Substitutions in a nanobody designed against the toxin RelE

The target is the toxin RelE: MSDAPTDSPAPYRVEVASPARRDLQRLPSRIVHAVIEFISGPLAGNPHRLSKPLRNDLAGLHSARRGDYRVLLRIDDPNHTIVVVRIDHRAHAYRT

The starting nanobody, numbered sequentially along its chain: EVQLVESGGGLVQPGGSLRLSCVGSGRTDRLFLMGWYRQAPGQEPEFLARIISDGSTKYADSVKGRFTISRDLAKSTVYLQMDYLKPEDTAVYYCNAFDLPEFVAAWGQGTQVTVSS

All structures and outcomes here are computed rather than measured, and may not reflect real binding.

In the binder's CDR1, T28 has no steady contact with the target, while F32 rests against target H33 and I36. Is T28I+F32L a gain, a loss, or a wash?

Prediction: A wash. I28 makes no steady contact either, and L32 reaches the same two residues, so a smaller hydrophobic side chain seems adequate here. The starting design remains the parent, the best so far, on which the next variant is built.

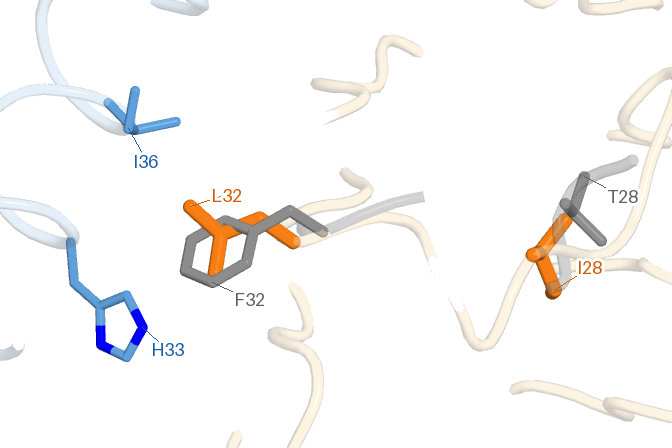
T28I+F32L with target H33 and I36, showing old side chains in gray, new ones in orange and target residues in blue. Only one of the repeated predictions is pictured each time, with dashes for its possible hydrogen bonds; the text counts only contacts that most of the models share.

In CDR3, binder F103 forms a backbone-to-backbone hydrogen bond with target V16 and lies against V16, R21 and L24. Would changing it along with the noncontacting T28, in T28I+F103Y, make the binder hold the target any differently?

Prediction: Yes, much more strongly. Y103 keeps those contacts and adds a hydrogen bond to target Q25, while I28 still has no steady partner. The new hydroxyl is the likely reason, though this pair does not isolate it. Both substitutions are carried forward.

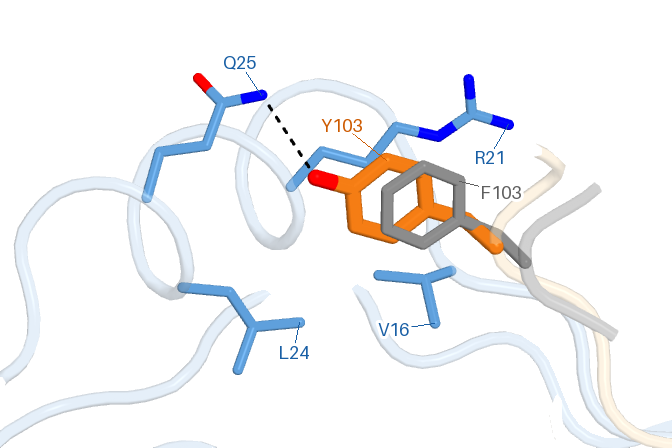
F103Y with target V16, R21, L24 and Q25.

Binder R50, in CDR2, forms a salt bridge with target E37. Can you tell whether R50K makes a weaker binder?

Prediction: Yes, a weaker binder. K50 still pairs with E37, but binder K58 loses its own salt bridge to that glutamate. Positive charge alone is apparently not enough, and arginine's longer reach and broader charged group may suit this site better. R50 stays.

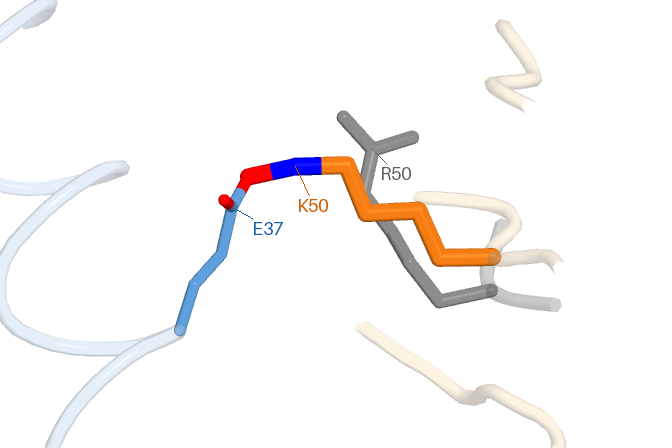
R50K with target E37.

Binder F98, in CDR3, sits against target V16 and I36. A quick check on F98G: gain, loss, or wash?

Prediction: A large loss. The model no longer places the binder with confidence, so there are no new contacts to read. Removing the ring probably leaves a hydrophobic patch of the target uncovered, and glycine may also loosen the loop. F98 stays.

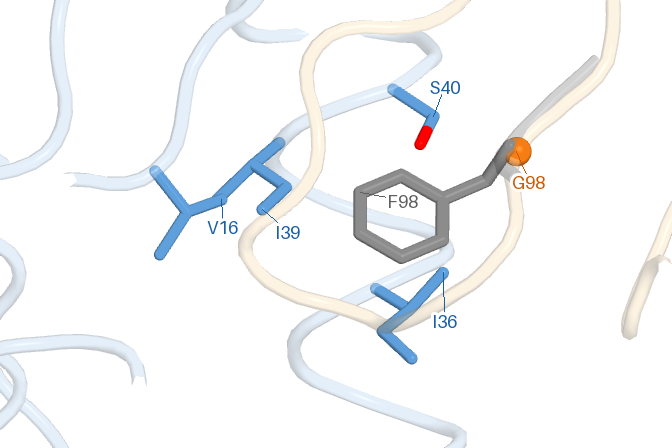
F98G laid onto the parent's pose, with target V16, I36, I39 and S40.

Binder F32 touches target H33 and I36, and binder Y103 contacts target V16, R21, L24 and Q25. Would F32I+Y103F bind any differently from the parent?

Prediction: Yes, much more weakly, and no reliable binding arrangement emerges. Phenylalanine cannot make the hydroxyl's bond to Q25, and isoleucine, branched close to the backbone, may fit position 32 less well than leucine did. This variant cannot divide the blame, and neither substitution is kept.

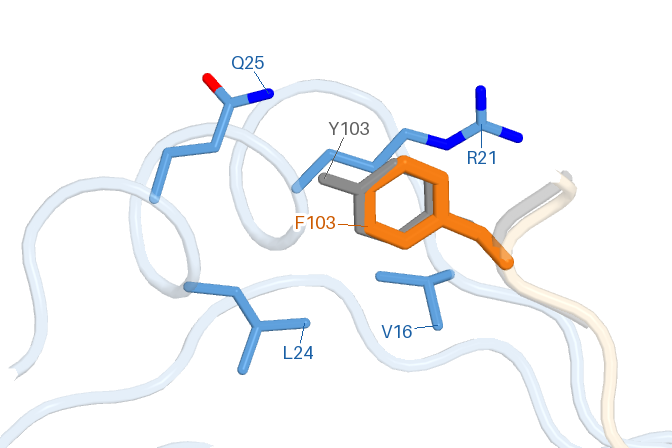
Y103F with target V16, R21, L24 and Q25.

Binder I52, in CDR2, only grazes target H33. Do you think I52Y weakens the binder?

Prediction: Not weaker; stronger, in fact. Y52 settles against H33 and hydrogen bonds to target E37, although binder K58 loses its salt bridge there. Tyrosine seems to suit this face of the helix by offering a ring to the histidine and a hydroxyl to the glutamate. This variant becomes the parent.

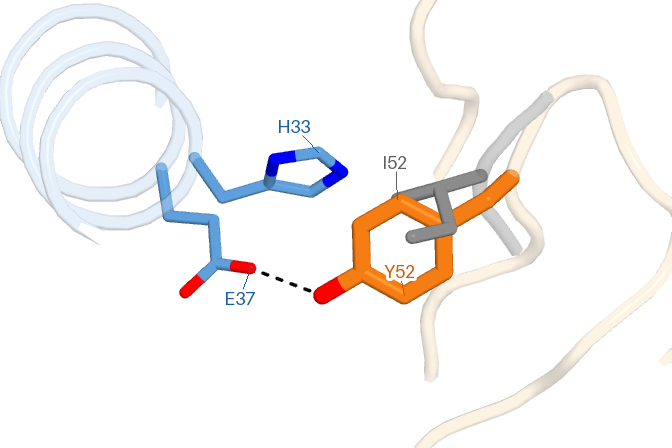
I52Y with target H33 and E37.

Binder Y103 contacts target V16, R21, L24 and Q25. Nearby in CDR3, A105 pairs its backbone with target V14 and touches V14 and S40. Is Y103M+A105G a gain, a loss, or a wash?

Prediction: A wash. Both backbone bonds survive, and M103 covers V16, R21 and L24 without bonding to Q25. G105 gives up alanine's side-chain contacts, binder Y52 slips off target H33, and the backbone of binder E102 gains a hydrogen bond to target R21. The substitutions could each be neutral or could offset one another. The parent is unchanged.

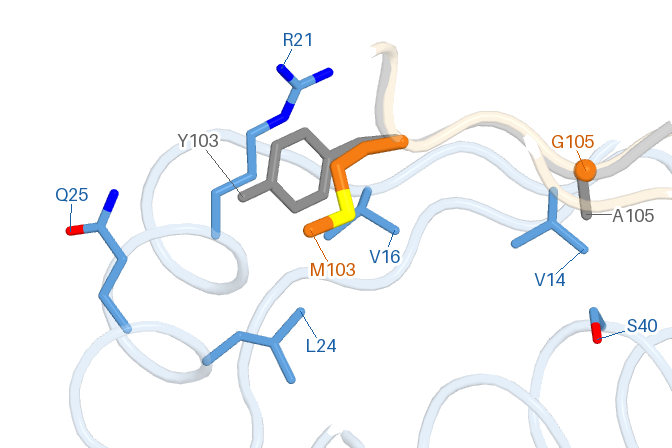
Y103M+A105G with target V14, V16, R21, L24, Q25 and S40.

Binder F98 now lies against target V16, I36 and S40. Would F98Y change how well the binder holds on?

Prediction: Yes, it binds much more weakly, and its position on the target becomes uncertain. The only addition is a hydroxyl, which suggests that this largely hydrophobic site lacks either the room or a polar partner for it. F98 is retained.

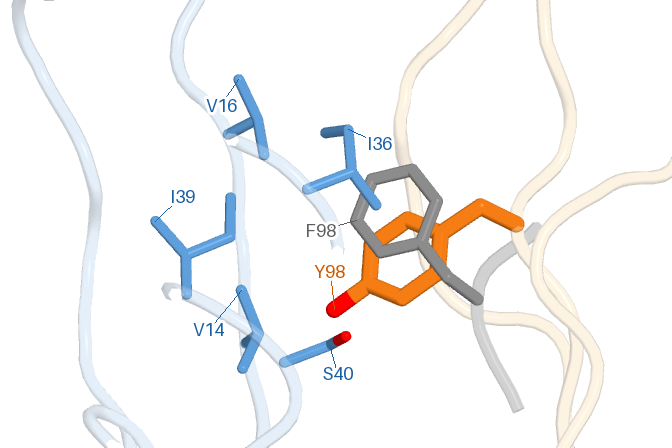
F98Y with target V14, V16, I36, I39 and S40.

Binder Y103 hydrogen bonds to target Q25 and the V16 backbone, and leans on V16, R21 and L24. Might Y103L make a weaker binder?

Prediction: Yes, a much weaker one. L103 touches V16 and R21 but loses L24 and both hydrogen bonds, and binder F98 comes away from target V16. Since the methionine variant kept the backbone bond, leucine's branched shape may be pushing the loop away from the target's strand. Y103 stays.

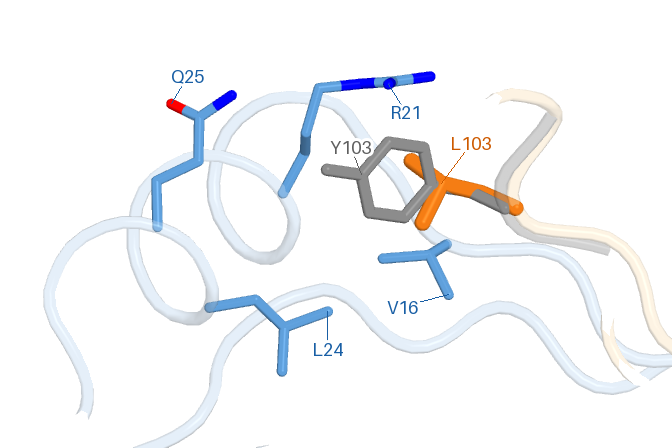
Y103L with target V16, R21, L24 and Q25.

In CDR3, binder N96 hydrogen bonds to the backbone of target S40, and binder V104 just brushes target R13 and V14. What about N96E+V104A: gain, loss, or wash?

Prediction: A large loss, with no dependable placement of the binder. Asparagine can donate a hydrogen bond to a backbone carbonyl, whereas charged glutamate cannot, which makes N96E a plausible cause. V104A could also unsettle the loop, and the two are not tested apart. Both are dropped.

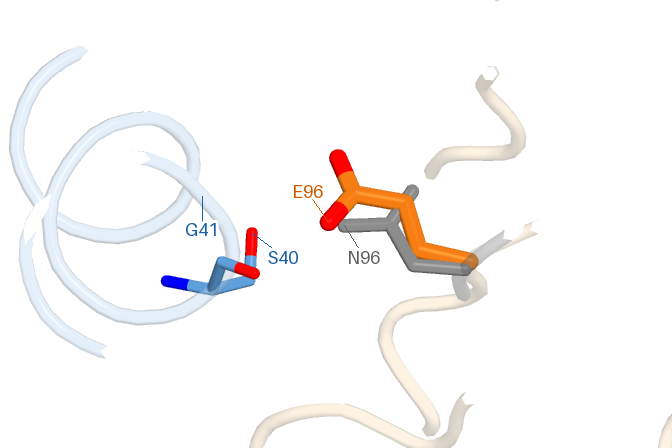
N96E laid onto the parent's pose, with target S40 and G41.

Consider again binder Y103, with its ring against target V16, R21 and L24 and its hydrogen bonds to V16 and Q25. Would Y103F on its own bind any differently from the parent?

Prediction: Yes, much more weakly. F103 touches the same three residues but makes neither hydrogen bond. This isolates the hydroxyl and supports F103Y as the source of the earlier gain. It may hold the ring in a position that favors backbone pairing, although F103 managed that pairing in the starting design. Tyrosine is kept.

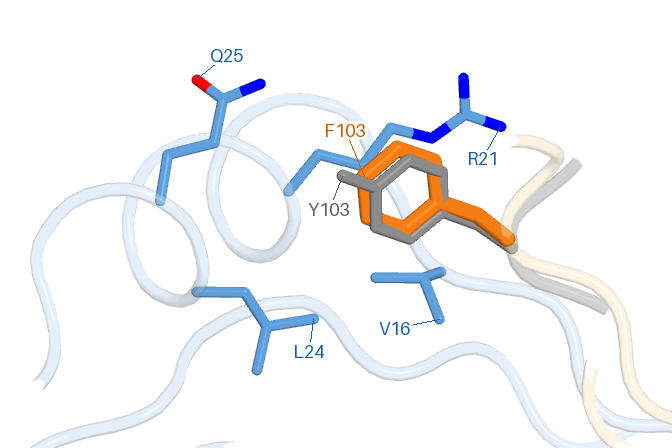
Y103F with target V16, R21, L24 and Q25.

Binder A105 bonds to the backbone of target V14, with its methyl group against V14 and S40. Would you say A105G alone weakens the binder?

Prediction: Not weaker, but stronger. G105 keeps the backbone bond and sheds the methyl contacts, while binder L100 now reaches target I36. Space is probably tight here, and losing the methyl may let CDR3 seat more closely. In hindsight, Y103M may have cancelled this benefit. A105G is carried forward.

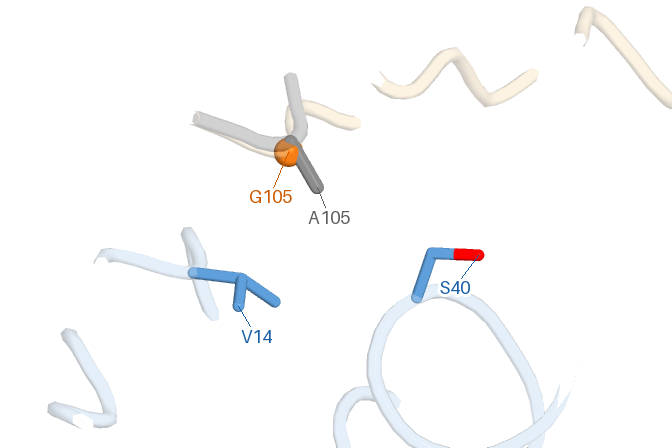
A105G with target V14 and S40.

In the new parent, binder F98 contacts target V16, I36, I39 and S40, and binder Y103 contacts target V16, R21, L24 and Q25. Is F98L+Y103G a gain, a loss, or a wash?

Prediction: A large loss. The model cannot settle on how the two proteins meet. Two aromatic rings leave CDR3 at once, so either substitution, or their combination, could be responsible. The parent stands.

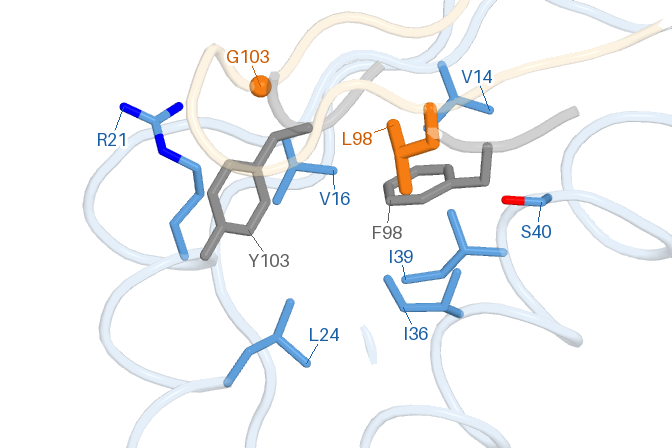
F98L+Y103G with target V14, V16, R21, L24, I36, I39 and S40.

The ring of binder F98 spans target V16, I36, I39 and S40. Would F98S leave binding any different?

Prediction: Yes, much weaker, with no trustworthy model of the complex. Serine is small and polar, and presumably cannot cover the hydrophobic surface where the target's strand meets its helix. It is not adopted.

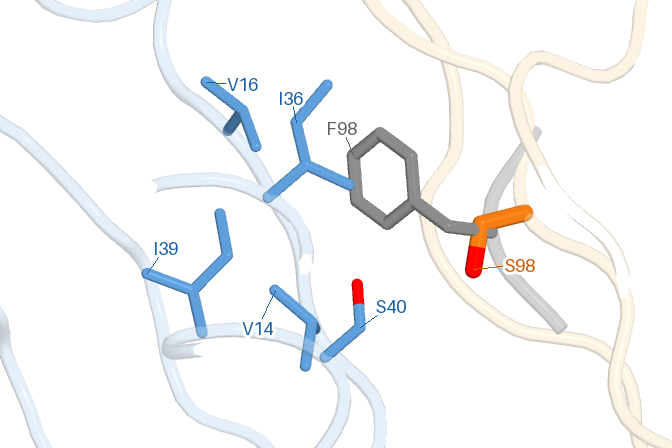
F98S with target V14, V16, I36, I39 and S40.

Three of binder F98's four partners, target V16, I36 and I39, are hydrophobic. Can you tell whether F98D makes a weaker binder?

Prediction: Yes, far weaker, and the binder has no well-defined position. Aspartate removes the ring and would bring a charge among nonpolar side chains, where shedding its water is likely to be costly. F98 remains.

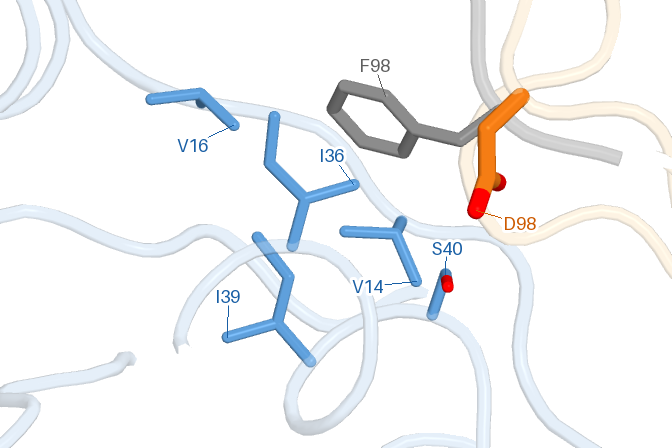
F98D laid onto the parent's pose, with target V14, V16, I36, I39 and S40.

Binder Y103 pairs with the backbone of target V16, and its side chain meets V16, R21, L24 and Q25. A quick check on Y103G alone: gain, loss, or wash?

Prediction: A wash. G103 keeps only the backbone bond. The backbone of binder E102 gains a hydrogen bond to target R21, as in the methionine variant, and binder E1 loses its salt bridge to target R13. The contacts do not fully explain why losing the whole side chain costs so little, though G105 is now present and the loop may adjust. The result points to F98L as the likely problem in F98L+Y103G. The parent keeps Y103.

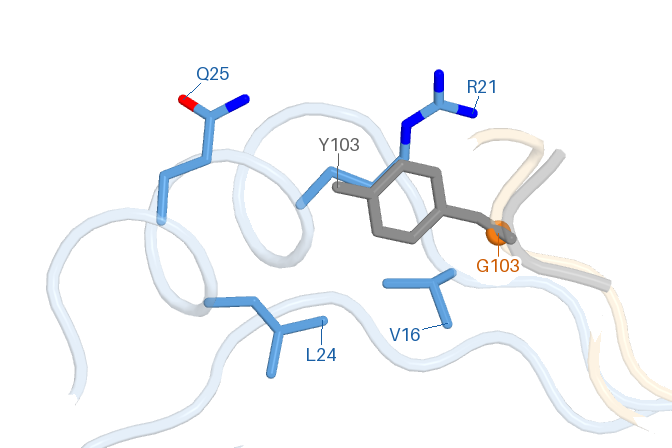
Y103G with target V16, R21, L24 and Q25.

Binder Y52 rests against target H33 and hydrogen bonds to target E37. Would Y52N bind any differently from the parent?

Prediction: Yes, more weakly. N52 hydrogen bonds to H33 but loses the ring contact and the bond to E37. Binder F98 and L100 also lose touch with target I39 and I36, respectively. Like isoleucine, asparagine seems too short to engage both H33 and E37. Y52 stays.

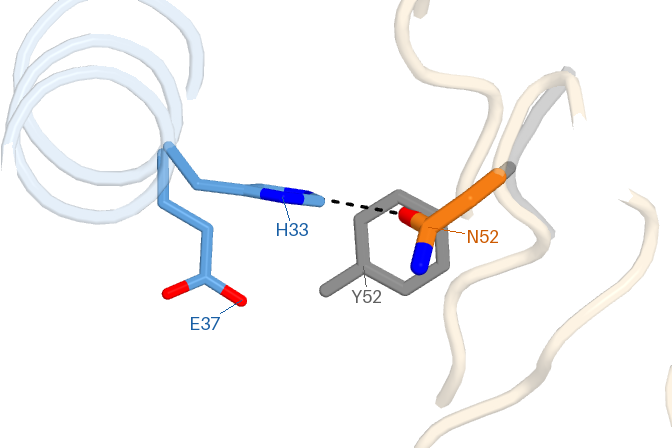
Y52N with target H33 and E37.

Binder G105 meets the target only through its backbone bond to V14. Do you expect G105Q to make a weaker binder?

Prediction: Yes, much weaker, and the model finds no convincing fit. Glycine outperforms alanine here, and the much larger glutamine fares worst, so crowding between target V14 and S40 is the likely reason. G105 is kept.

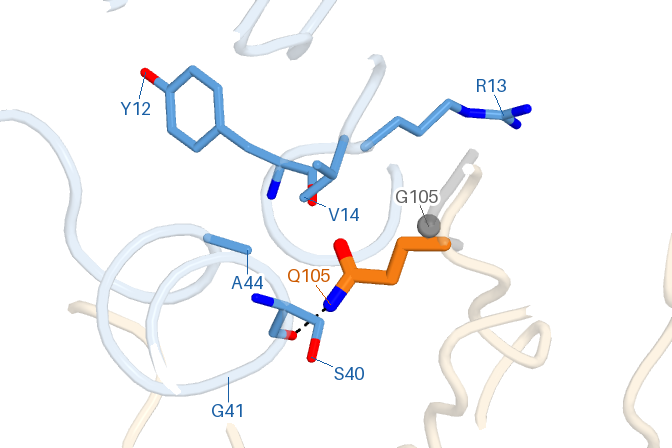
G105Q with target Y12, R13, V14, S40, G41 and A44.

The best design overall carries T28I+I52Y+F103Y+A105G. It has a confidently modelled interface and is predicted to bind much more strongly than the starting nanobody.

Its sequence is: EVQLVESGGGLVQPGGSLRLSCVGSGRIDRLFLMGWYRQAPGQEPEFLARIYSDGSTKYADSVKGRFTISRDLAKSTVYLQMDYLKPEDTAVYYCNAFDLPEYVGAWGQGTQVTVSS

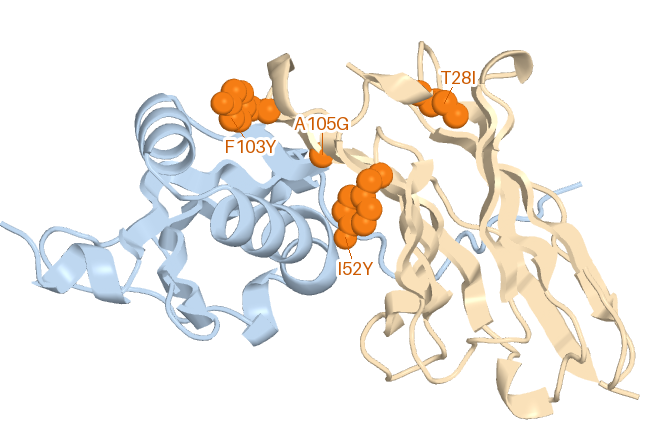
The final complex, with the target in pale blue, the binder in pale orange and side chains that differ from the start as orange spheres.

What, then, does RelE want from a binder? The predictions favor a CDR3 that pairs its backbone with target V14 and V16 and sets a phenylalanine, F98, against target V16, I36, I39 and S40. Every variant that replaces this ring fares far worse, even with tyrosine. At binder position 105 they favor glycine and disfavor bulk. At 103 they favor tyrosine, which reaches target Q25, over phenylalanine or leucine. Yet glycine is tolerated there alongside G105, so preserving the backbone pairing may matter more than filling the space.

Along the target's helix, the predictions favor binder Y52 for engaging both H33 and E37, and arginine over lysine at binder position 50 for the salt bridge to E37. Keeping binder N96 for the target's S40 backbone and a hydrophobic residue at binder position 32 looks prudent, though both are changed only in pairs. Binder I28 shows no benefit of its own. Framework residues add modelled contacts that no variant tests, including binder W107 against target P11, G41 and A44, and salt bridges from binder E1 and E44 to target R13 and R49.